Target, a transposase from Eikenella (possibly a single domain of it): MIDSDKELIHNQKLLQTISGVGKTTAAWLLSVLVDIDKFENSKKLISYLGLSPVIKDSGTSVRQAKISKMGDKKVRKALYYPARAACLRSKLWRPWFEQKIKQGKHPKQVYILMMCKIVKYAYAVIKTGQPFDENRHKPA

Starting binder, a nanobody: QVQLVESGGGLVQAGGSLRLSCAASGFTLDTGRLAWYRQAPGKEREWVAAIELGSGSTKYADSVKGRFTISRDNAKNTVYLQMNSLKPEDTAVYYCYVYDGGQYWGQGTQVTVSA

Here is the predicted structure of the unmutated complex.
Amino acid sequence: MIDSDKELIHNQKLLQTISGVGKTTAAWLLSVLVDIDKFENSKKLISYLGLSPVIKDSGTSVRQAKISKMGDKKVRKALYYPARAACLRSKLWRPWFEQKIKQGKHPKQVYILMMCKIVKYAYAVIKTGQPFDENRHKPA
Amino acid sequence: QVQLVESGGGLVQAGGSLRLSCAASGFTLDTGRLAWYRQAPGKEREWVAAIELGSGSTKYADSVKGRFTISRDNAKNTVYLQMNSLKPEDTAVYYCYVYDGGQYWGQGTQVTVSA
Repeated sequence: MIDSDKELIHNQKLLQTISGVGKTTAAWLLSVLVDIDKFENSKKLISYLGLSPVIKDSGTSVRQAKISKMGDKKVRKALYYPARAACLRSKLWRPWFEQKIKQGKHPKQVYILMMCKIVKYAYAVIKTGQPFDENRHKPA
Repeated sequence: QVQLVESGGGLVQAGGSLRLSCAASGFTLDTGRLAWYRQAPGKEREWVAAIELGSGSTKYADSVKGRFTISRDNAKNTVYLQMNSLKPEDTAVYYCYVYDGGQYWGQGTQVTVSA
């Protein structure tokens, strides 16, 4: 009991190291990540949450990046506006957001991509036990 | 570079025991999570057990609780899966798994439990 409480507090602090993730968002992510071991990778977790990144090979519009399935309302409540705030205000994510806009992406689709990035990094910090590192997470 | 090597699999009769080992290199087993998965013929790979290395906290799938125990030896950088009271439905290839910037799977070790 005490050991599981300490693990939760530690993991909540790890999640908050992700740029754009505050206390409320970290708590929600923890509630999902208690089952992290059932997901072999973050892509399976993202799919479970109903997030659909843009499909590159089809050449279809950005509207293919969408929220669907079981997590529709809960995912929007928990992640959409933190992701939007991260895109618009985070020193780290604002340049990435602007680059996506220059590439022709619609802002709403980029917010969904940011939701996916937040989930990806949440998965990584819990799996590795290491805080988010801006330098390790820059695009190659 | 992270490498995981499983060992300890084999053929055993129902009710028997085996101990699997996962020896890690290029990764220190002191933080993060290590998990065991298994894949039976014709089935999807499934999670079996995990250890949070910083706290030592362990979790088990319902199908193995009370029969399997995960432990570690930090001096040998190795995690173990003790499997007791084995059943034919435990027959599978067992994999250890670590995520560290990417997915790292061992090559797997076969466990066969005969009736």

The nanobody sits against a largely helical site that includes the target's Glu7, Val34 to Asn41, and Tyr123 to Gly129. Numbering is sequential along each chain, rather than by an antibody scheme, and residues belong to the binder unless assigned to the target. Every structure and binding outcome here is computed, and nothing has been measured. Each step is compared with the running best, at first the starting binder.

## Step 1

Q: Consider Y97H. Is it predicted to raise, lower or preserve binding?

A: It lowers it sharply. Tyr97 in CDR3 hydrogen-bonds to the backbone of target Glu40, and the shorter histidine may not reach. The variant has no reliable pose and is dropped.

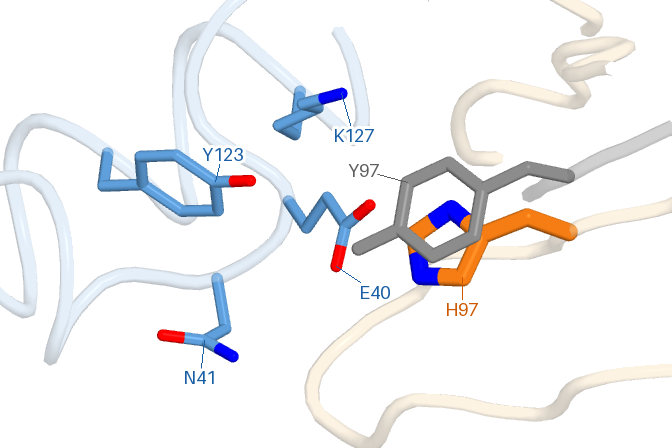
Y97H near target Glu40, Asn41, Tyr123 and Lys127, with the old side chain gray, the new one orange and the target blue. Only one of the repeated predictions is pictured each time, with dashes for its possible hydrogen bonds; the text goes by what most predictions agree on, which may be fewer bonds.

## Step 2

Q: Do G32D and Q103R disrupt the predicted association?

A: Yes, severely. Gly32 in CDR1 shares a backbone hydrogen bond with target Thr128, and Gln103 in CDR3 rests against target Asn41. No dependable pose emerges, and either replacement could be responsible.

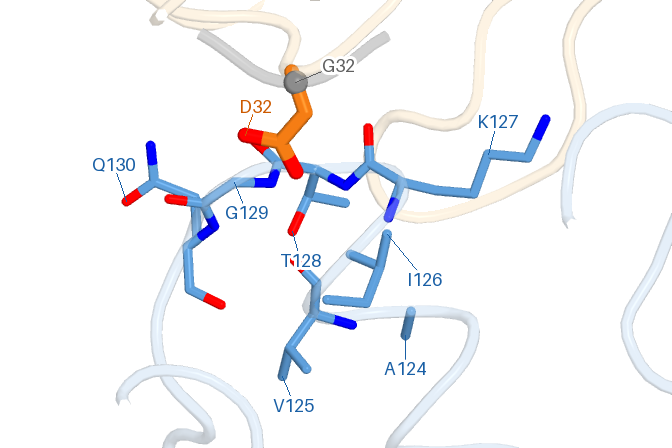
G32D, laid onto the earlier pose, beside target Ala124 to Gln130.

## Step 3

Q: How do L29I and E52N change predicted binding?

A: They boost it. Position 29 in CDR1 makes no lasting contact either way. In CDR2, Glu52 lies against target Glu7, while Asn52 also hydrogen-bonds to it. Relief of repulsion between two acids may explain the gain, though neither replacement is tested alone. Arg33 loses its packing on target Ile36. Both replacements enter the running best.

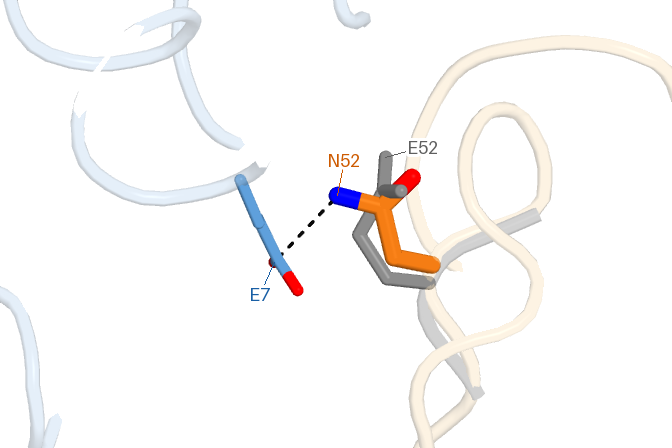
E52N beside target Glu7.

## Step 4

Q: Predicted verdict on Y99Q?

A: Detrimental. Tyr99 in CDR3 lies across target Tyr123, Ala124, Lys127 and Thr128. Glutamine keeps only Tyr123 and Lys127 of these, suggesting that the patch prefers a broad ring.

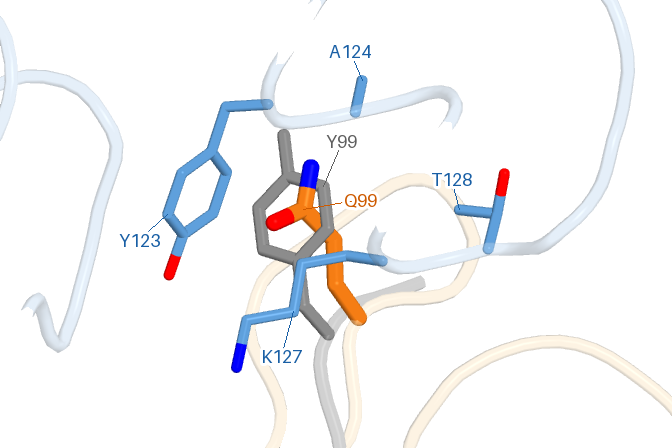
Y99Q with target Tyr123, Ala124, Lys127 and Thr128.

## Step 5

Q: Consider A50S with N52K. What happens to predicted binding?

A: It falls steeply. In CDR2, Ala50 grazes target Asp37 and Asn52 bonds to target Glu7. Lysine might seem a natural partner for that acid, yet the variant finds no trustworthy pose. The two effects cannot be separated.

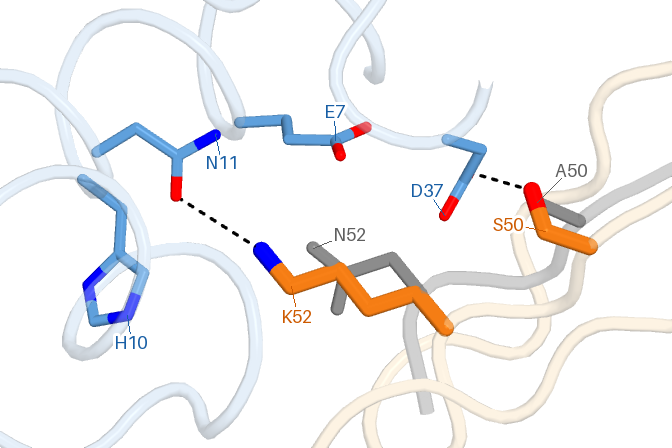
N52K and A50S near target Glu7, His10, Asn11 and Asp37.

## Step 6

Q: Does Y99H disrupt the modelled association?

A: Yes. Like glutamine, histidine holds target Tyr123 and Lys127 but lets go of target Ala124 and Thr128. Its ring is probably too small to cover the patch.

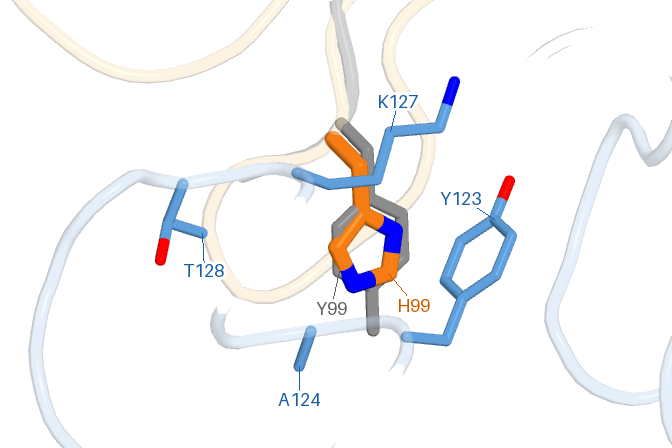
Y99H with target Tyr123, Ala124, Lys127 and Thr128.

## Step 7

Q: How do R33L and N52M change expected binding?

A: They erode it badly, leaving no reliable pose. Arg33 in CDR1 forms salt bridges with target Glu7 and Asp37, and meets target Lys127 through packing and a backbone hydrogen bond. Two hydrophobic side chains probably leave those acids short of partners, though their separate costs are unknown.

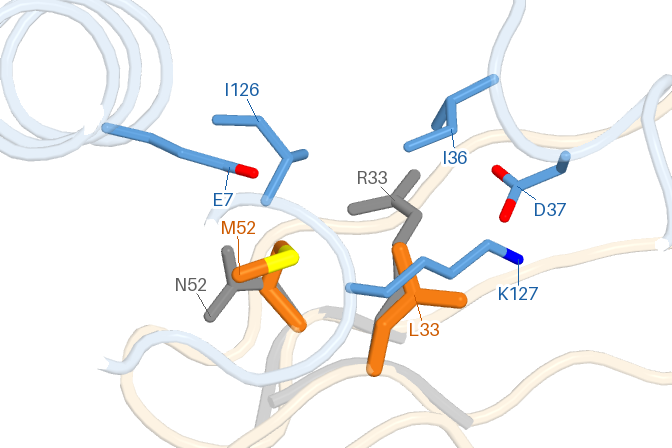
R33L and N52M, laid onto the earlier pose, near target Glu7, Asp37 and Lys127.

## Step 8

Q: Computed verdict on G32P with Y99F?

A: Highly detrimental, with no settled pose. Proline constrains the backbone and lacks an amide hydrogen, which could upset Gly32's bond to target Thr128. Phenylalanine keeps Tyr99's ring but loses its hydroxyl, and cannot be judged from this pairing.

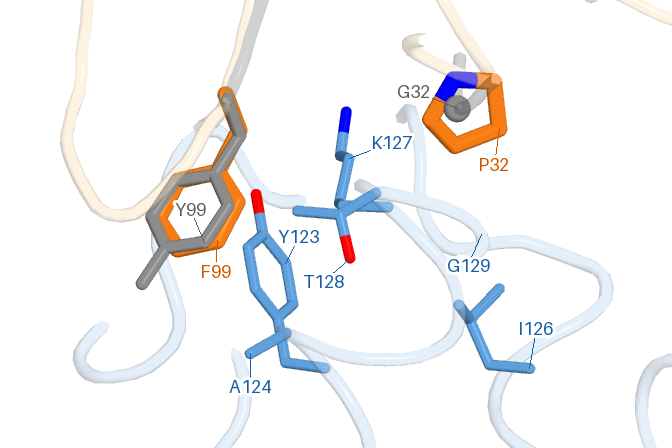
Y99F and G32P near target Tyr123, Ala124, Lys127 and Thr128.

## Step 9

Q: Consider R33K with A50L. Does predicted binding rise, fall or hold?

A: It falls greatly, and the pose becomes uncertain. Lysine keeps the charge but may not span target Glu7 and Asp37 as arginine does. Alternatively, leucine may crowd target Asp37, which Ala50 only brushes.

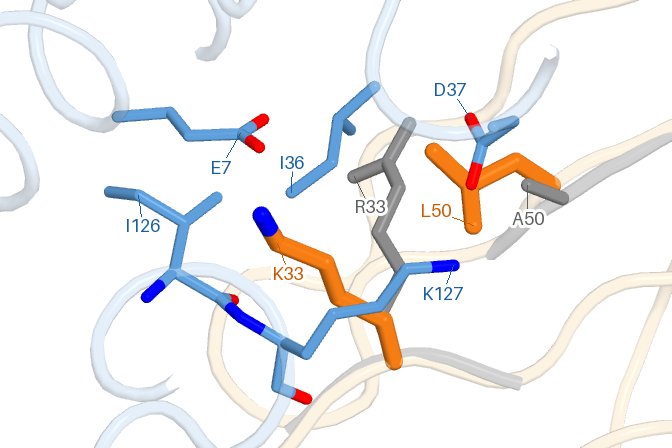
R33K and A50L, laid onto the earlier pose, near target Glu7, Ile36 and Asp37.

## Step 10

Q: Does D100Y disrupt the predicted association?

A: No, it is about unchanged. Asp100 in CDR3 forms a salt bridge with target Arg136, while tyrosine finds no steady partner. The bridge appears dispensable, but with nothing gained the running best keeps Asp100.

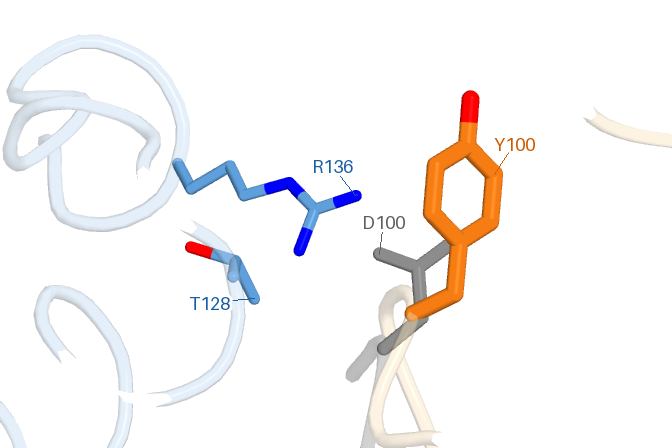
D100Y near target Thr128 and Arg136.

## Step 11

Q: How do T31V and Q103S change modelled binding?

A: They erode it. Thr31 in CDR1 skims target Thr128, Gly129 and Gln130, and valine misses Gly129. Gln103 packs against and hydrogen-bonds to target Asn41, whereas serine only grazes target Glu40. That lost bond may contribute, and Arg33's renewed packing on target Ile36 does not compensate.

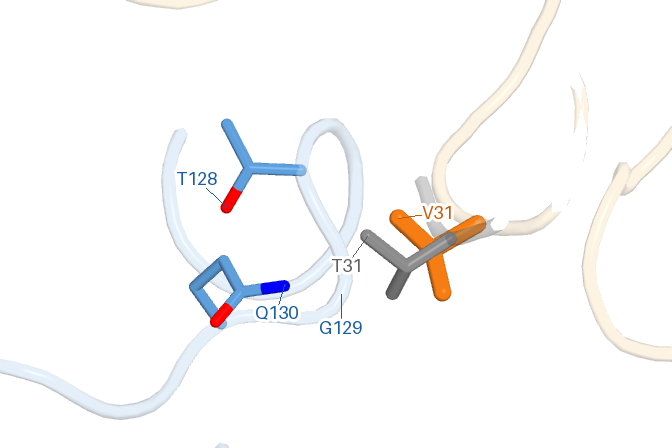
T31V beside target Thr128, Gly129 and Gln130.

## Step 12

Q: Predicted verdict on G32K with S57K?

A: Detrimental. Lys32 packs against target Thr128 but loses glycine's backbone bond. In CDR2, Lys57 trades serine's hydrogen bond to target Glu7 for packing, and Arg33 loses its salt bridge to that acid. These losses seem to outweigh new contacts from Thr31 to target Gln130 and from Arg33 to target Ile36.

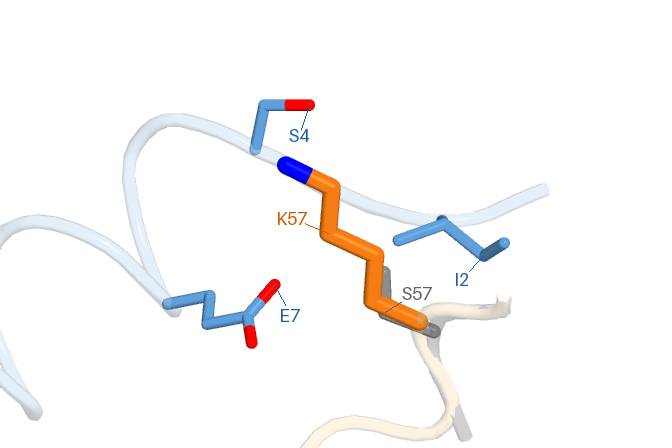
S57K near target Ile2, Ser4 and Glu7.

## Step 13

Q: Consider T31D with Q103D. Do they raise, lower or preserve predicted binding?

A: They lower it greatly. Asp31 gains a hydrogen bond to target Gln130, and Tyr97 picks up target Tyr123 and Lys127. Asp103, however, loses the bond to target Asn41 and brings negative charge near target Glu40. Repulsion is plausible, but the contacts do not fully explain so large a drop.

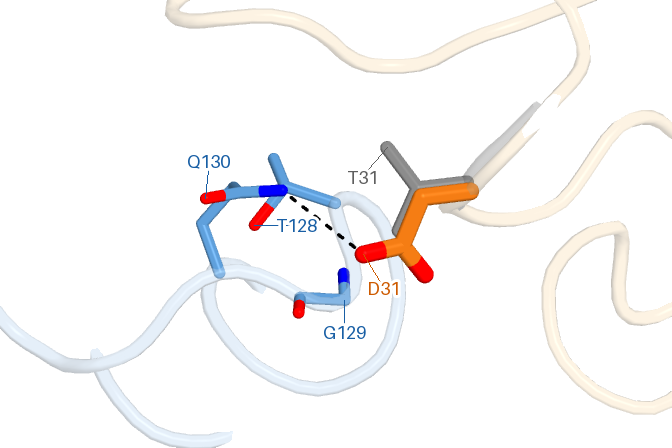
T31D beside target Thr128, Gly129 and Gln130.

## Step 14

Q: Does D100W disrupt the computed association?

A: No, it promotes it. Tryptophan gives up the salt bridge with target Arg136 and lies against target Thr128 and Gln130. Its larger ring system apparently reaches a surface that tyrosine could not hold. Trp100 joins the running best.

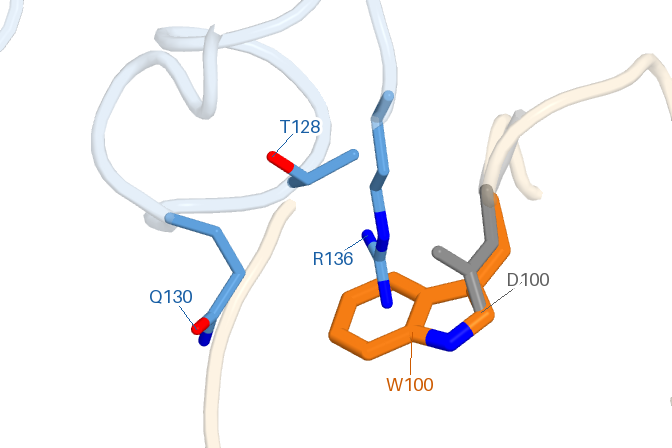
D100W with target Thr128, Gln130 and Arg136.

## Step 15

Q: How does Y99E change predicted binding?

A: It erodes it heavily. Glutamate retains target Tyr123 and Lys127 but loses target Ala124 and Thr128. Thr31 and Trp100 also lose contacts with target Thr128, and Gln103 its packing on target Asn41. A charge seems to suit this patch even less than the neutral substitutes do.

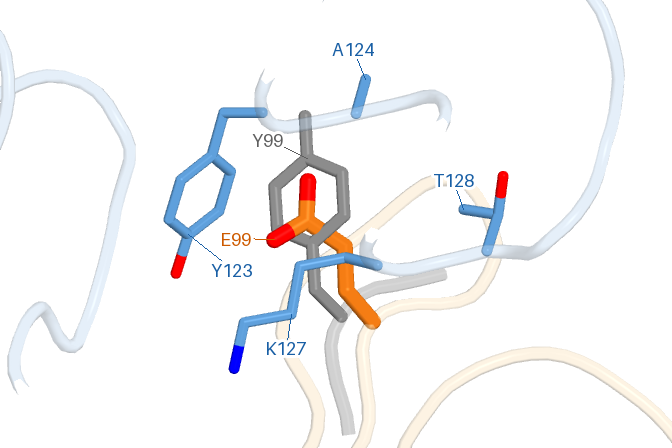
Y99E with target Tyr123, Ala124, Lys127 and Thr128.

## Step 16

Q: Modelled verdict on G32A with S55V?

A: Beneficial. In CDR2, Val55 gives up serine's hydrogen bond to target Glu7 but packs against both Glu7 and target His10. Ala32 loses the backbone bond and only brushes target Lys127 and Thr128. Thr31 gains packing on target Gly129 and a hydrogen bond to target Gln130, while Arg33 takes over from Ala50 in packing against target Asp37. Both replacements enter the running best.

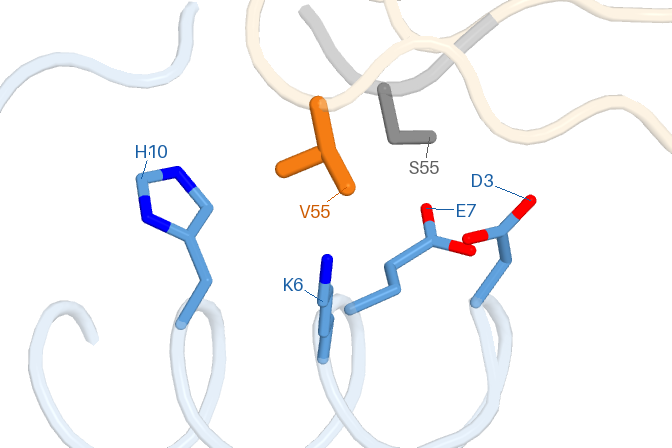
S55V near target Asp3, Lys6, Glu7 and His10.

## Step 17

Q: Consider V55S. Is it expected to raise, lower or preserve binding?

A: It lowers it sharply, leaving no reliable pose. Restoring serine while keeping Ala32 shows that Val55 matters in this background, probably through its packing on target Glu7 and His10. It also suggests that G32A is no help alone.

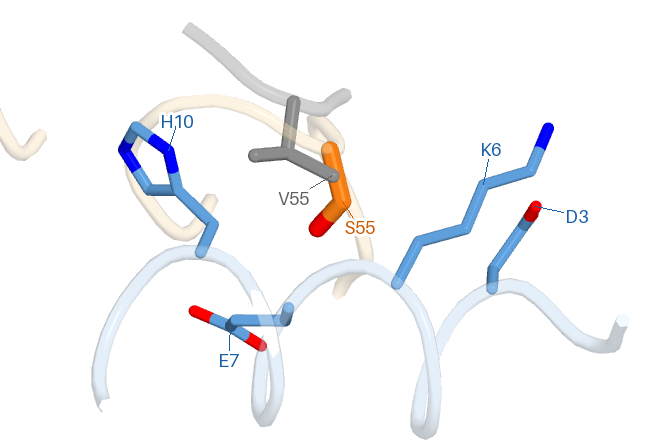
V55S, laid onto the earlier pose, near target Asp3, Lys6, Glu7 and His10.

## What the predictions favor

The overall best comes from step 16 and carries L29I, G32A, E52N, S55V and D100W. It has a confidently modelled interface and is predicted to bind far better than the start.

Final sequence: QVQLVESGGGLVQAGGSLRLSCAASGFTIDTARLAWYRQAPGKEREWVAAINLGVGSTKYADSVKGRFTISRDNAKNTVYLQMNSLKPEDTAVYYCYVYWGGQYWGQGTQVTVSA

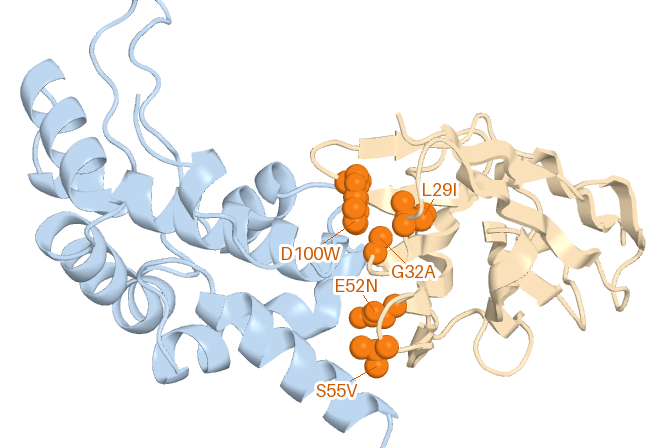
The final complex, with the target pale blue, the binder pale orange and side chains that differ from the start as orange spheres.

Around target Glu7 and Asp37, the predictions favor Arg33 bridging both acids, neutral hydrogen-bonding side chains at 52 and 57, and a compact hydrophobic valine at 55 reaching target His10. On the target's Tyr123 to Gln130 stretch, they favor large aromatics, Tyr99 and Trp100, with Thr31 hydrogen-bonding alongside and a small residue at 32.

Tyr97 bonds to the backbone of target Glu40, and Gln103 packs against target Asn41. Lys59 in CDR2 pairs with target Asp35. The framework contributes untested contacts: Tyr37 and Trp47 meet target Asp37, while Arg45 and Trp105 meet target Glu40.

The predictions argue against histidine at 97, smaller polar or acidic side chains at 99, and serine at 55 alongside Ala32. Less certainly, because they come only in pairs, they also disfavor replacing Thr31, Arg33, Ala50 or Gln103, placing charge or proline at 32, and surrounding target Glu7 with lysines.